# Fitting a helical minibinder to a BrnT family toxin

An isoleucine sits on a strand of the Leptospira BrnT family toxin, a greasy side chain with acidic neighbours. What should a binder offer a surface of such mixed character?

The target, possibly one domain of the full protein: MILWDEAKNNKLKRERGVSFETVEQMILDRKITDIIDTPSGNHPGQESFVIKIQDQYYYVPFKIVDRDIILITIIPTRKLRRRYEK

The starting minibinder, 93 residues long: MSERSERIAEVVESLEYLKRLLLRYLDSKRSVRKAREVFRFLLRLFLSSLSEEFADEKMDEFEEAVKDKDREEIKEEGEKFLDKLIEEVKKEQ

The predicted pose of the binder on its target:
Amino acid sequence: MILWDEAKNNKLKRERGVSFETVEQMILDRKITDIIDTPSGNHPGQESFVIKIQDQYYYVPFKIVDRDIILITIIPTRKLRRRYEK
Amino acid sequence: MSERSERIAEVVESLEYLKRLLLRYLDSKRSVRKAREVFRFLLRLFLSSLSEEFADEKMDEFEEAVKDKDREEIKEEGEKFLDKLIEEVKKEQ
Repeated sequence: MILWDEAKNNKLKRERGVSFETVEQMILDRKITDIIDTPSGNHPGQESFVIKIQDQYYYVPFKIVDRDIILITIIPTRKLRRRYEK
Repeated sequence: MSERSERIAEVVESLEYLKRLLLRYLDSKRSVRKAREVFRFLLRLFLSSLSEEFADEKMDEFEEAVKDKDREEIKEEGEKFLDKLIEEVKKEQ
């Protein structure tokens, strides 16, 4: 299953206008742009989905536990646009 | 087009998409160790609309096909596995 912390989801909706439900739907709709190492460097080996929502790129750190994916957060990025739009 | 035919078409599109995503993943300089975990999950997710049992079976088969293989072997075996699976799914119409 695709899972997340609902308190974090509510914060993302309030503060960034994005939600894990949107990320889940984009995974199901074949709209993942890429899967990369999470850019922060603070979490070696962690991976993120790259998605595009309304002309804005995000990376979405996740972890896999057994047969579940846990979405951690949704972070906007301007740097990744150059990688995917040429 | 029947509801089953529509689900099969969606799954075929998802498998073609997964193939492209896998190749892009492996063209990066990232560790290939994680490819098994991420791609077996996505495979299961996309196949579950047809059958949970079929999805679980193919997830396990994919893991065995790419287990202990290097980057170039995973590219070859992964693409081969997905091409064969696409044809298998098309025959279920």

Every structure and every effect on binding here comes from computation, not measurement.

At the start, the binder's first helix runs along target R30, I32, D34 and I35. A loop passes target I36 and D37, the second helix lies across target E47, F62, I2 and L28, and the third reaches target R67. Each trial makes one or more swaps in the current lead, the best binder so far, and is compared with it.

## The aromatic side chains and their neighbours

Trial 1. What happens with E10->G in the first helix and F41->R and F46->L in the second?

Result: The variant is predicted to bind far worse, with no reliable placement on the target. Binder E10 pairs with target R30, F41 lies against target I2, R67, D68 and I69, and F46 only grazes the surface. Glycine cannot form a salt bridge, and arginine would bring positive charge near target R67, but the blame cannot be divided.

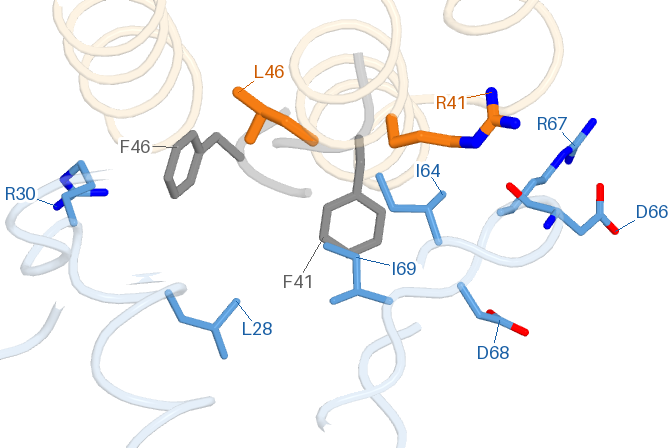
F41->R and F46->L, with old side chains in gray, new ones in orange, and target residues including L28, R67 and I69 in blue. Each close-up shows one of several predicted models, with close polar atoms joined by dashes; some don't hold up in repeat predictions, and the text doesn't count them.

Trial 2. How about Y17->L and Y25->W in the first helix, with F39->Y in the second?

Result: Predicted binding is much worse, and the binder's position becomes uncertain. Binder Y17 rests on target R30 and hydrogen-bonds to the target's I32 backbone, a bond leucine's side chain cannot make. Binder Y25 and F39 both meet target I35, where larger side chains may crowd each other.

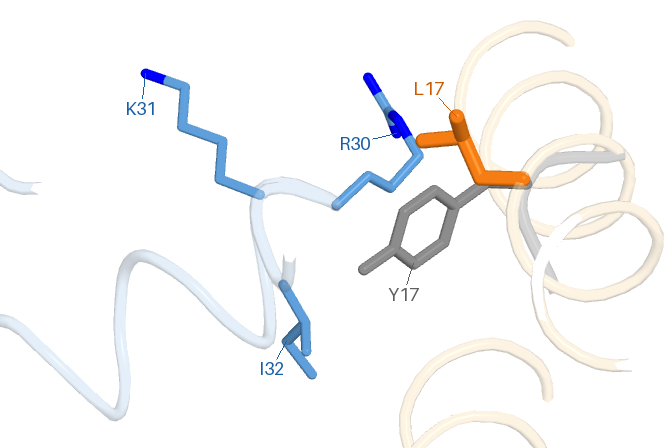
Y17->L, overlaid on the earlier pose, beside target R30, K31 and I32.

Trial 3. What if the loop takes R30->I, along with F39->V and, in the third helix, D60->N?

Result: This design is expected to bind far worse and finds no dependable docking. The binder's own R30 forms a salt bridge with target E47 and a hydrogen bond to the target's I35 backbone. An isoleucine side chain offers neither, and valine may fall short of target I35. Binder D60 has no lasting contact to lose.

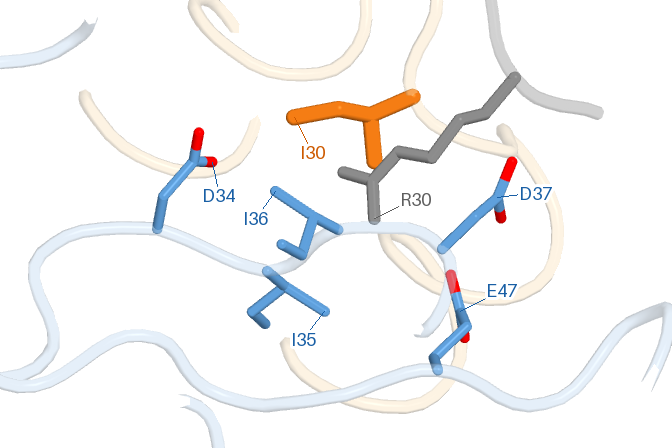
R30->I, overlaid on the earlier pose, near target I35, D37 and E47.

Trial 4. How does the second helix respond to E37->Q, R40->K and L45->F?

Result: The variant is predicted to bind worse. Binder positions 37 and 40 are marginal before and after. L45 touches target L28, while the new phenylalanine also reaches target I2 and I27. These added contacts do not explain the loss.

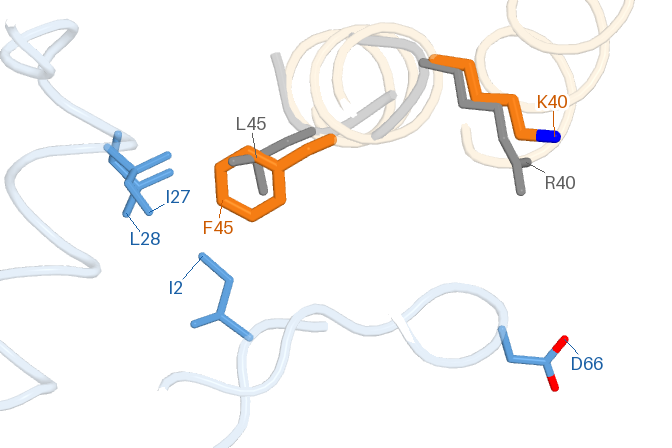
L45->F and R40->K with target I2, I27, L28 and D66.

Trial 5. What about R24->A and Y25->F in the first helix, plus E37->S?

Result: Modelled binding is far worse, with no trustworthy arrangement of the chains. Alanine lacks the reach that lets binder R24 lie against target D34, and phenylalanine lacks the hydroxyl Y25 offers target E47. Either could matter, whereas binder E37 only brushes target I64.

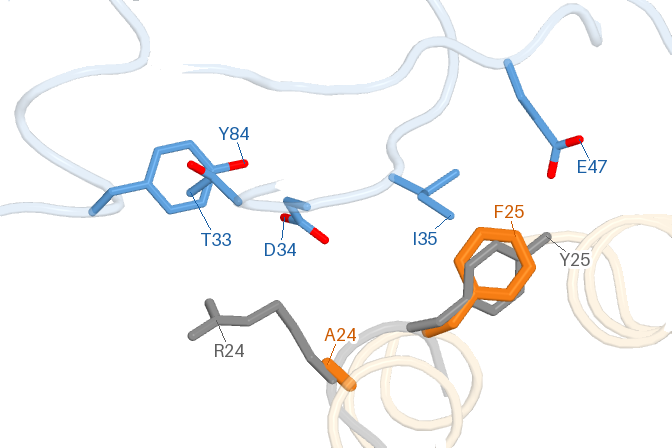
Y25->F and R24->A near target D34, I35 and E47.

Trial 6. Where do L21->K in the first helix, F46->L and D60->E take us?

Result: To a design predicted to bind far worse, again without a clear placement. Binder L21 sits against target D34, so lysine looks like a natural partner. Burying its charge may cost more than pairing repays, though the other swaps could also be responsible.

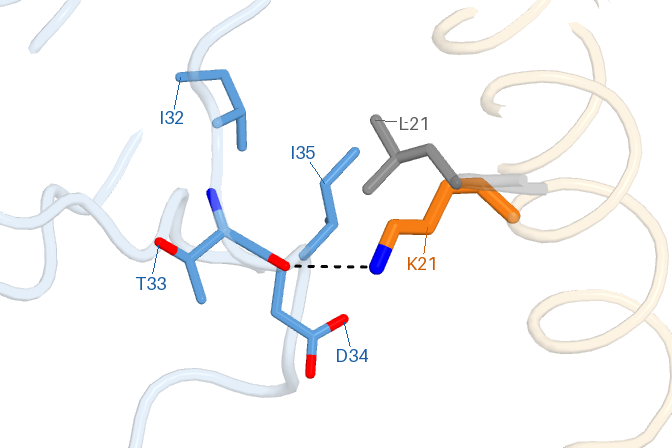
L21->K beside target I32, T33, D34 and I35.

Trial 7. What does Y25->F do alone?

Result: It is predicted to make binding worse, so the starting design remains the current lead. The ring still meets target I35 but loses its hydrogen bond and packing with target E47. The bridge from binder E10 to target R30 also disappears. In this setting, the hydroxyl appears to help seat the binder.

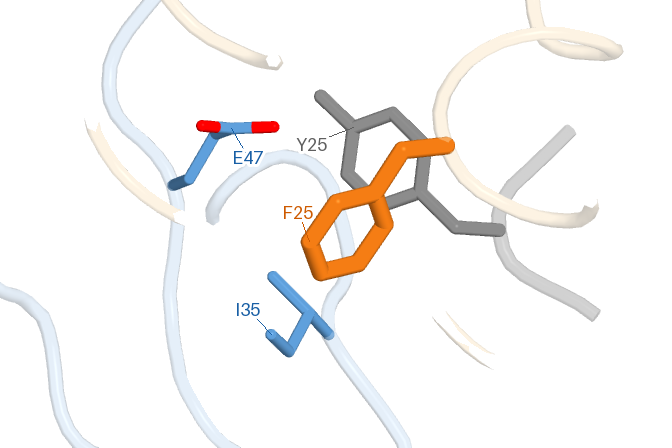
Y25->F with target I35 and E47.

## The loop and its flanking helices

Trial 8. What follows from L21->M, K29->L in the loop and V38->I in the second helix?

Result: The variant is predicted to bind far better and becomes the current lead, carrying all three swaps forward. Binder K29 has no stable partner, whereas leucine settles against target I35, I36, D37 and E47. Isoleucine keeps valine's contact with target F62 and adds target I35, E47 and I64. Methionine stays against target D34.

Fuller hydrophobic cover around target I35 plausibly drives the gain, though no single swap can claim it. Meanwhile, target E47 loses its hydrogen bond with binder Y25 and gains a salt bridge with binder K34.

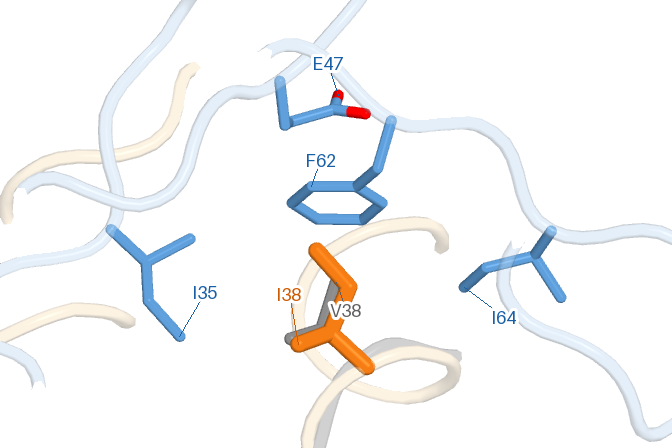
V38->I among target I35, E47, F62 and I64.

Trial 9. What do you expect from Y17->Q, S28->I at the end of the first helix, and L29->Y?

Result: Far worse predicted binding, and no convincing pose. Glutamine removes the ring lying on target R30. The other swaps add bulk beside target I35 and D37, where there may be little room to spare.

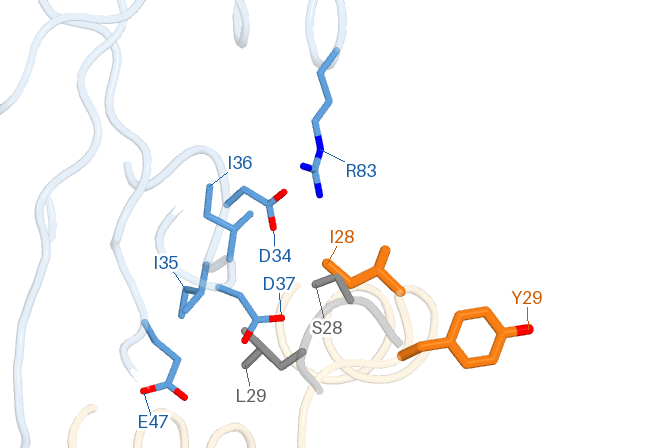
L29->Y and S28->I, overlaid on the earlier pose, near target I35, D37, E47 and R83.

Trial 10. How do Y17->F, I38->V and F41->Y fare together?

Result: They are predicted to make binding much worse. Binder F17 stays on target R30 but loses the bond to the target's I32 backbone. Valine gives up target E47 and I64. Binder Y41 gains a hydrogen bond to the target's M1 backbone while leaving target I2 and D68. Several small chemical changes may be adding up.

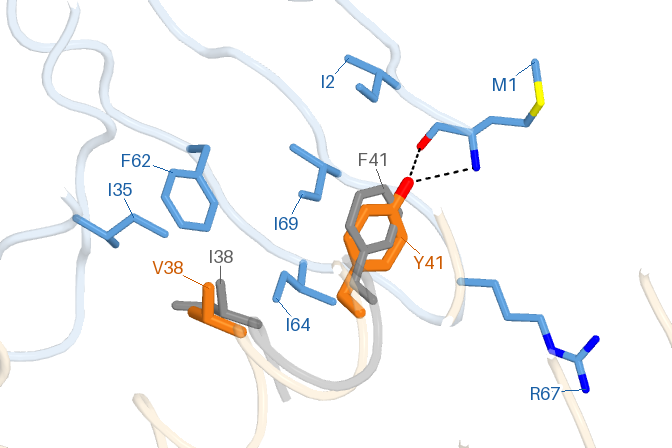
F41->Y and I38->V with target residues including M1, I2, I35 and F62.

Trial 11. And F41->Y in different company, with M21->I and R24->K?

Result: This version is expected to bind worse. Tyrosine again bonds to the target's M1 backbone and leaves target I2. Neither binder I21 nor K24 retains its predecessor's contact with target D34, including the arginine's salt bridge in this comparison. The new hydrogen bond apparently does not repay those losses.

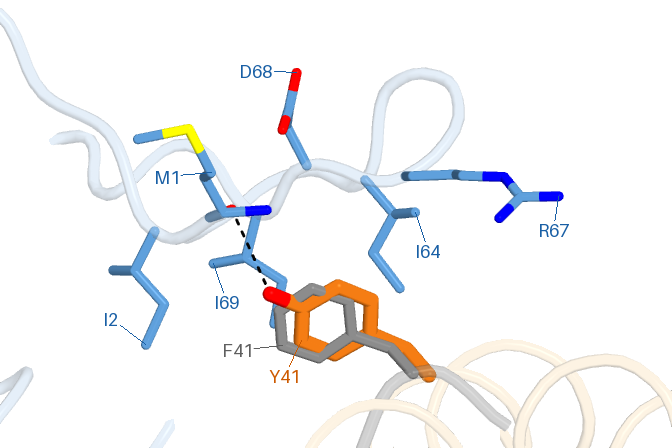
F41->Y near target M1, I2, R67 and I69.

## The charged side chains

Trial 12. Does D56->E in the third helix make a difference?

Result: Yes, the design is predicted to bind better, and E56 is carried forward in the current lead. Binder D56 pairs with target R67 in the starting design but no longer does so steadily after trial 8. Glutamate restores that salt bridge, probably because one extra carbon brings the same charge within reach.

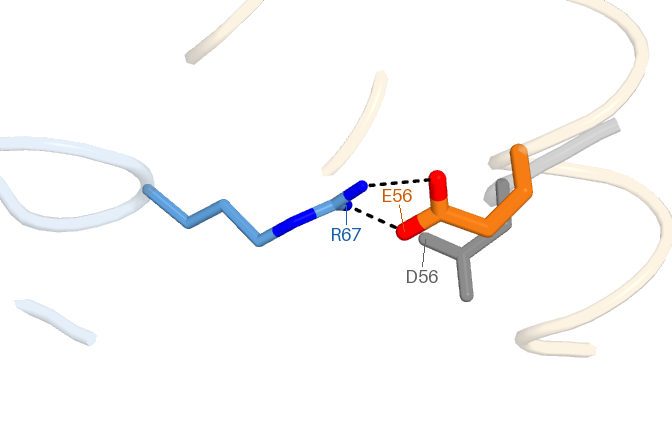
D56->E beside target R67.

Trial 13. What comes of R24->Y, E56->Y and, in the second helix, K34->S?

Result: Computed binding is far worse. Binder K34 both pairs with target E47 and hydrogen-bonds to the target's G45 backbone, while serine manages only a hydrogen bond to E47. Binder Y56 touches target R67 without a salt bridge, and Y24 merely skims target D34. Lost charge pairing is a likely contributor.

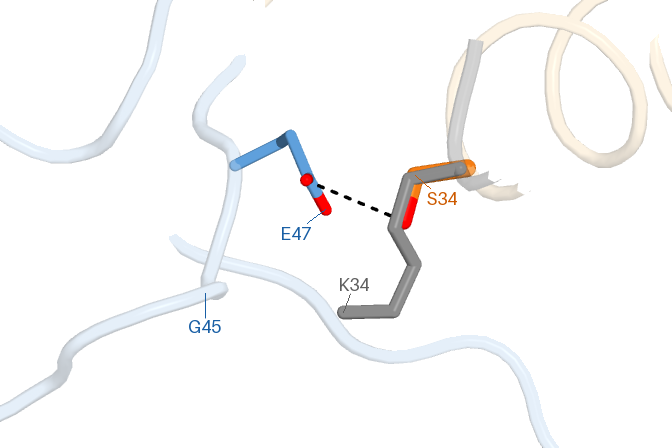
K34->S with target G45 and E47.

Trial 14. How does the binder do with E10->Q, R24->A and K34->Q?

Result: It is predicted to bind far worse. The glutamines hydrogen-bond to target R30 and E47 in place of salt bridges, the bond to target G45 is gone, and alanine leaves target D34. Neutral polar groups seem poor substitutes here, although the swaps are not separated.

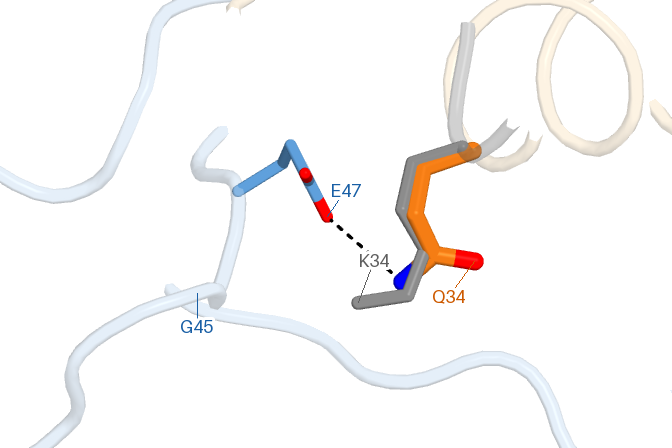
K34->Q with target G45 and E47.

Trial 15. What about K34->G by itself?

Result: This one swap makes predicted binding far worse. Glycine hardly reaches target E47 and loses the bond to target G45. It may also loosen the helix, but the loss shared with serine and glutamine is a long, positive side chain serving both partners.

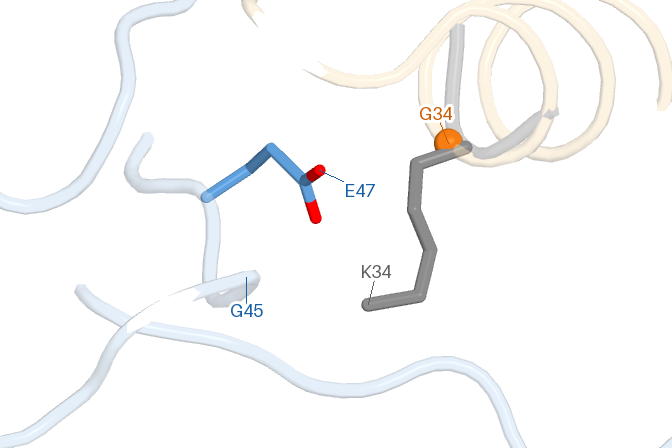
K34->G with target G45 and E47.

## Around the rim and along the target's strand

Trial 16. What does S48->R do in the second helix?

Result: The variant is expected to bind worse. Neither serine nor arginine holds a steady contact with the target, so the contacts leave this outcome unexplained.

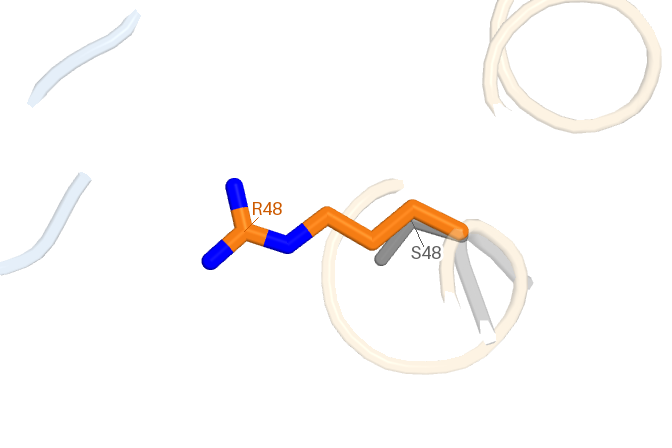
S48->R, with no target residue near enough to draw.

Trial 17. And R24->V alone?

Result: Binding is predicted to be worse. Arginine lies against target D34, while valine makes no lasting contact. Length and positive charge probably suit this acidic neighbour, though lysine's lost contact in trial 11 suggests that arginine's shape matters too.

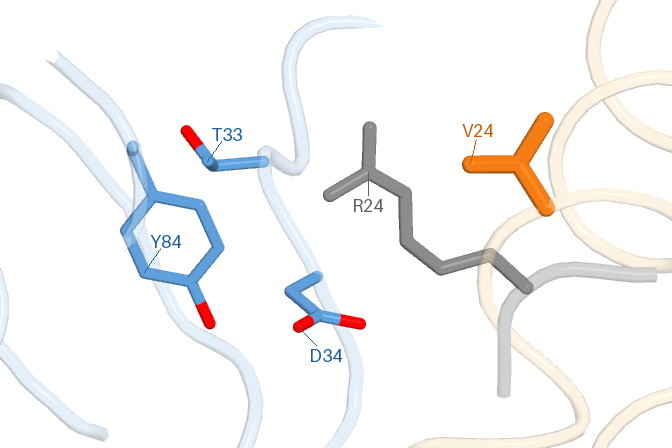
R24->V near target T33, D34 and Y84.

Trial 18. How does the loop take L29->F?

Result: The design is predicted to bind much worse. Phenylalanine keeps target I35 and E47 but loses target I36 and D37. Binder M21 and R24 also leave target D34, and Y25 shifts from target I35 to D34. A rigid ring may disturb the neighbouring helix, which would also fit the tyrosine in trial 9.

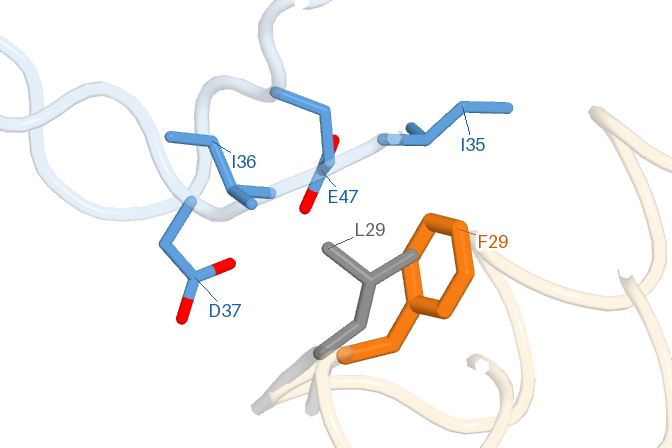
L29->F among target I35, I36, D37 and E47.

## The whole interface

The best design comes from trial 12. It carries L21->M, K29->L, V38->I and D56->E, has a confidently modelled interface, and is predicted to bind far better than the start.

Its sequence: MSERSERIAEVVESLEYLKRMLLRYLDSLRSVRKAREIFRFLLRLFLSSLSEEFAEEKMDEFEEAVKDKDREEIKEEGEKFLDKLIEEVKKEQ

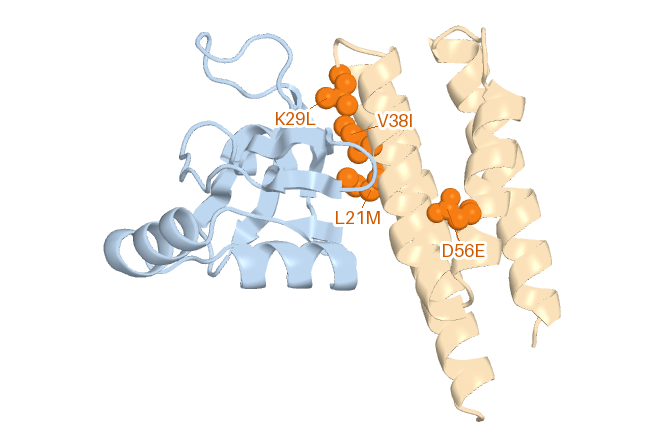
The final complex, with the target in pale blue, the binder in pale orange and side chains that differ from the start as orange spheres.

So what does this target want? Around target I35, the predictions favor aliphatic cover from binder L29 and I38, with M21 alongside, a set whose benefit appears jointly. Around that patch, they favor complementary charges with enough reach: binder K34 for target E47 and the G45 backbone, E56 for target R67, and R24 for target D34. Single swaps support each of those charged positions.

They also favor keeping binder E10 and Y17 at target R30, F41 by target I2 and I69, and L45 on target L28, though that evidence comes from combined swaps. Binder Y25 is preferred over phenylalanine, at least in the starting design. The predictions argue against a ring at binder position 29, short or neutral side chains at 24 and 34, and arginine at 48.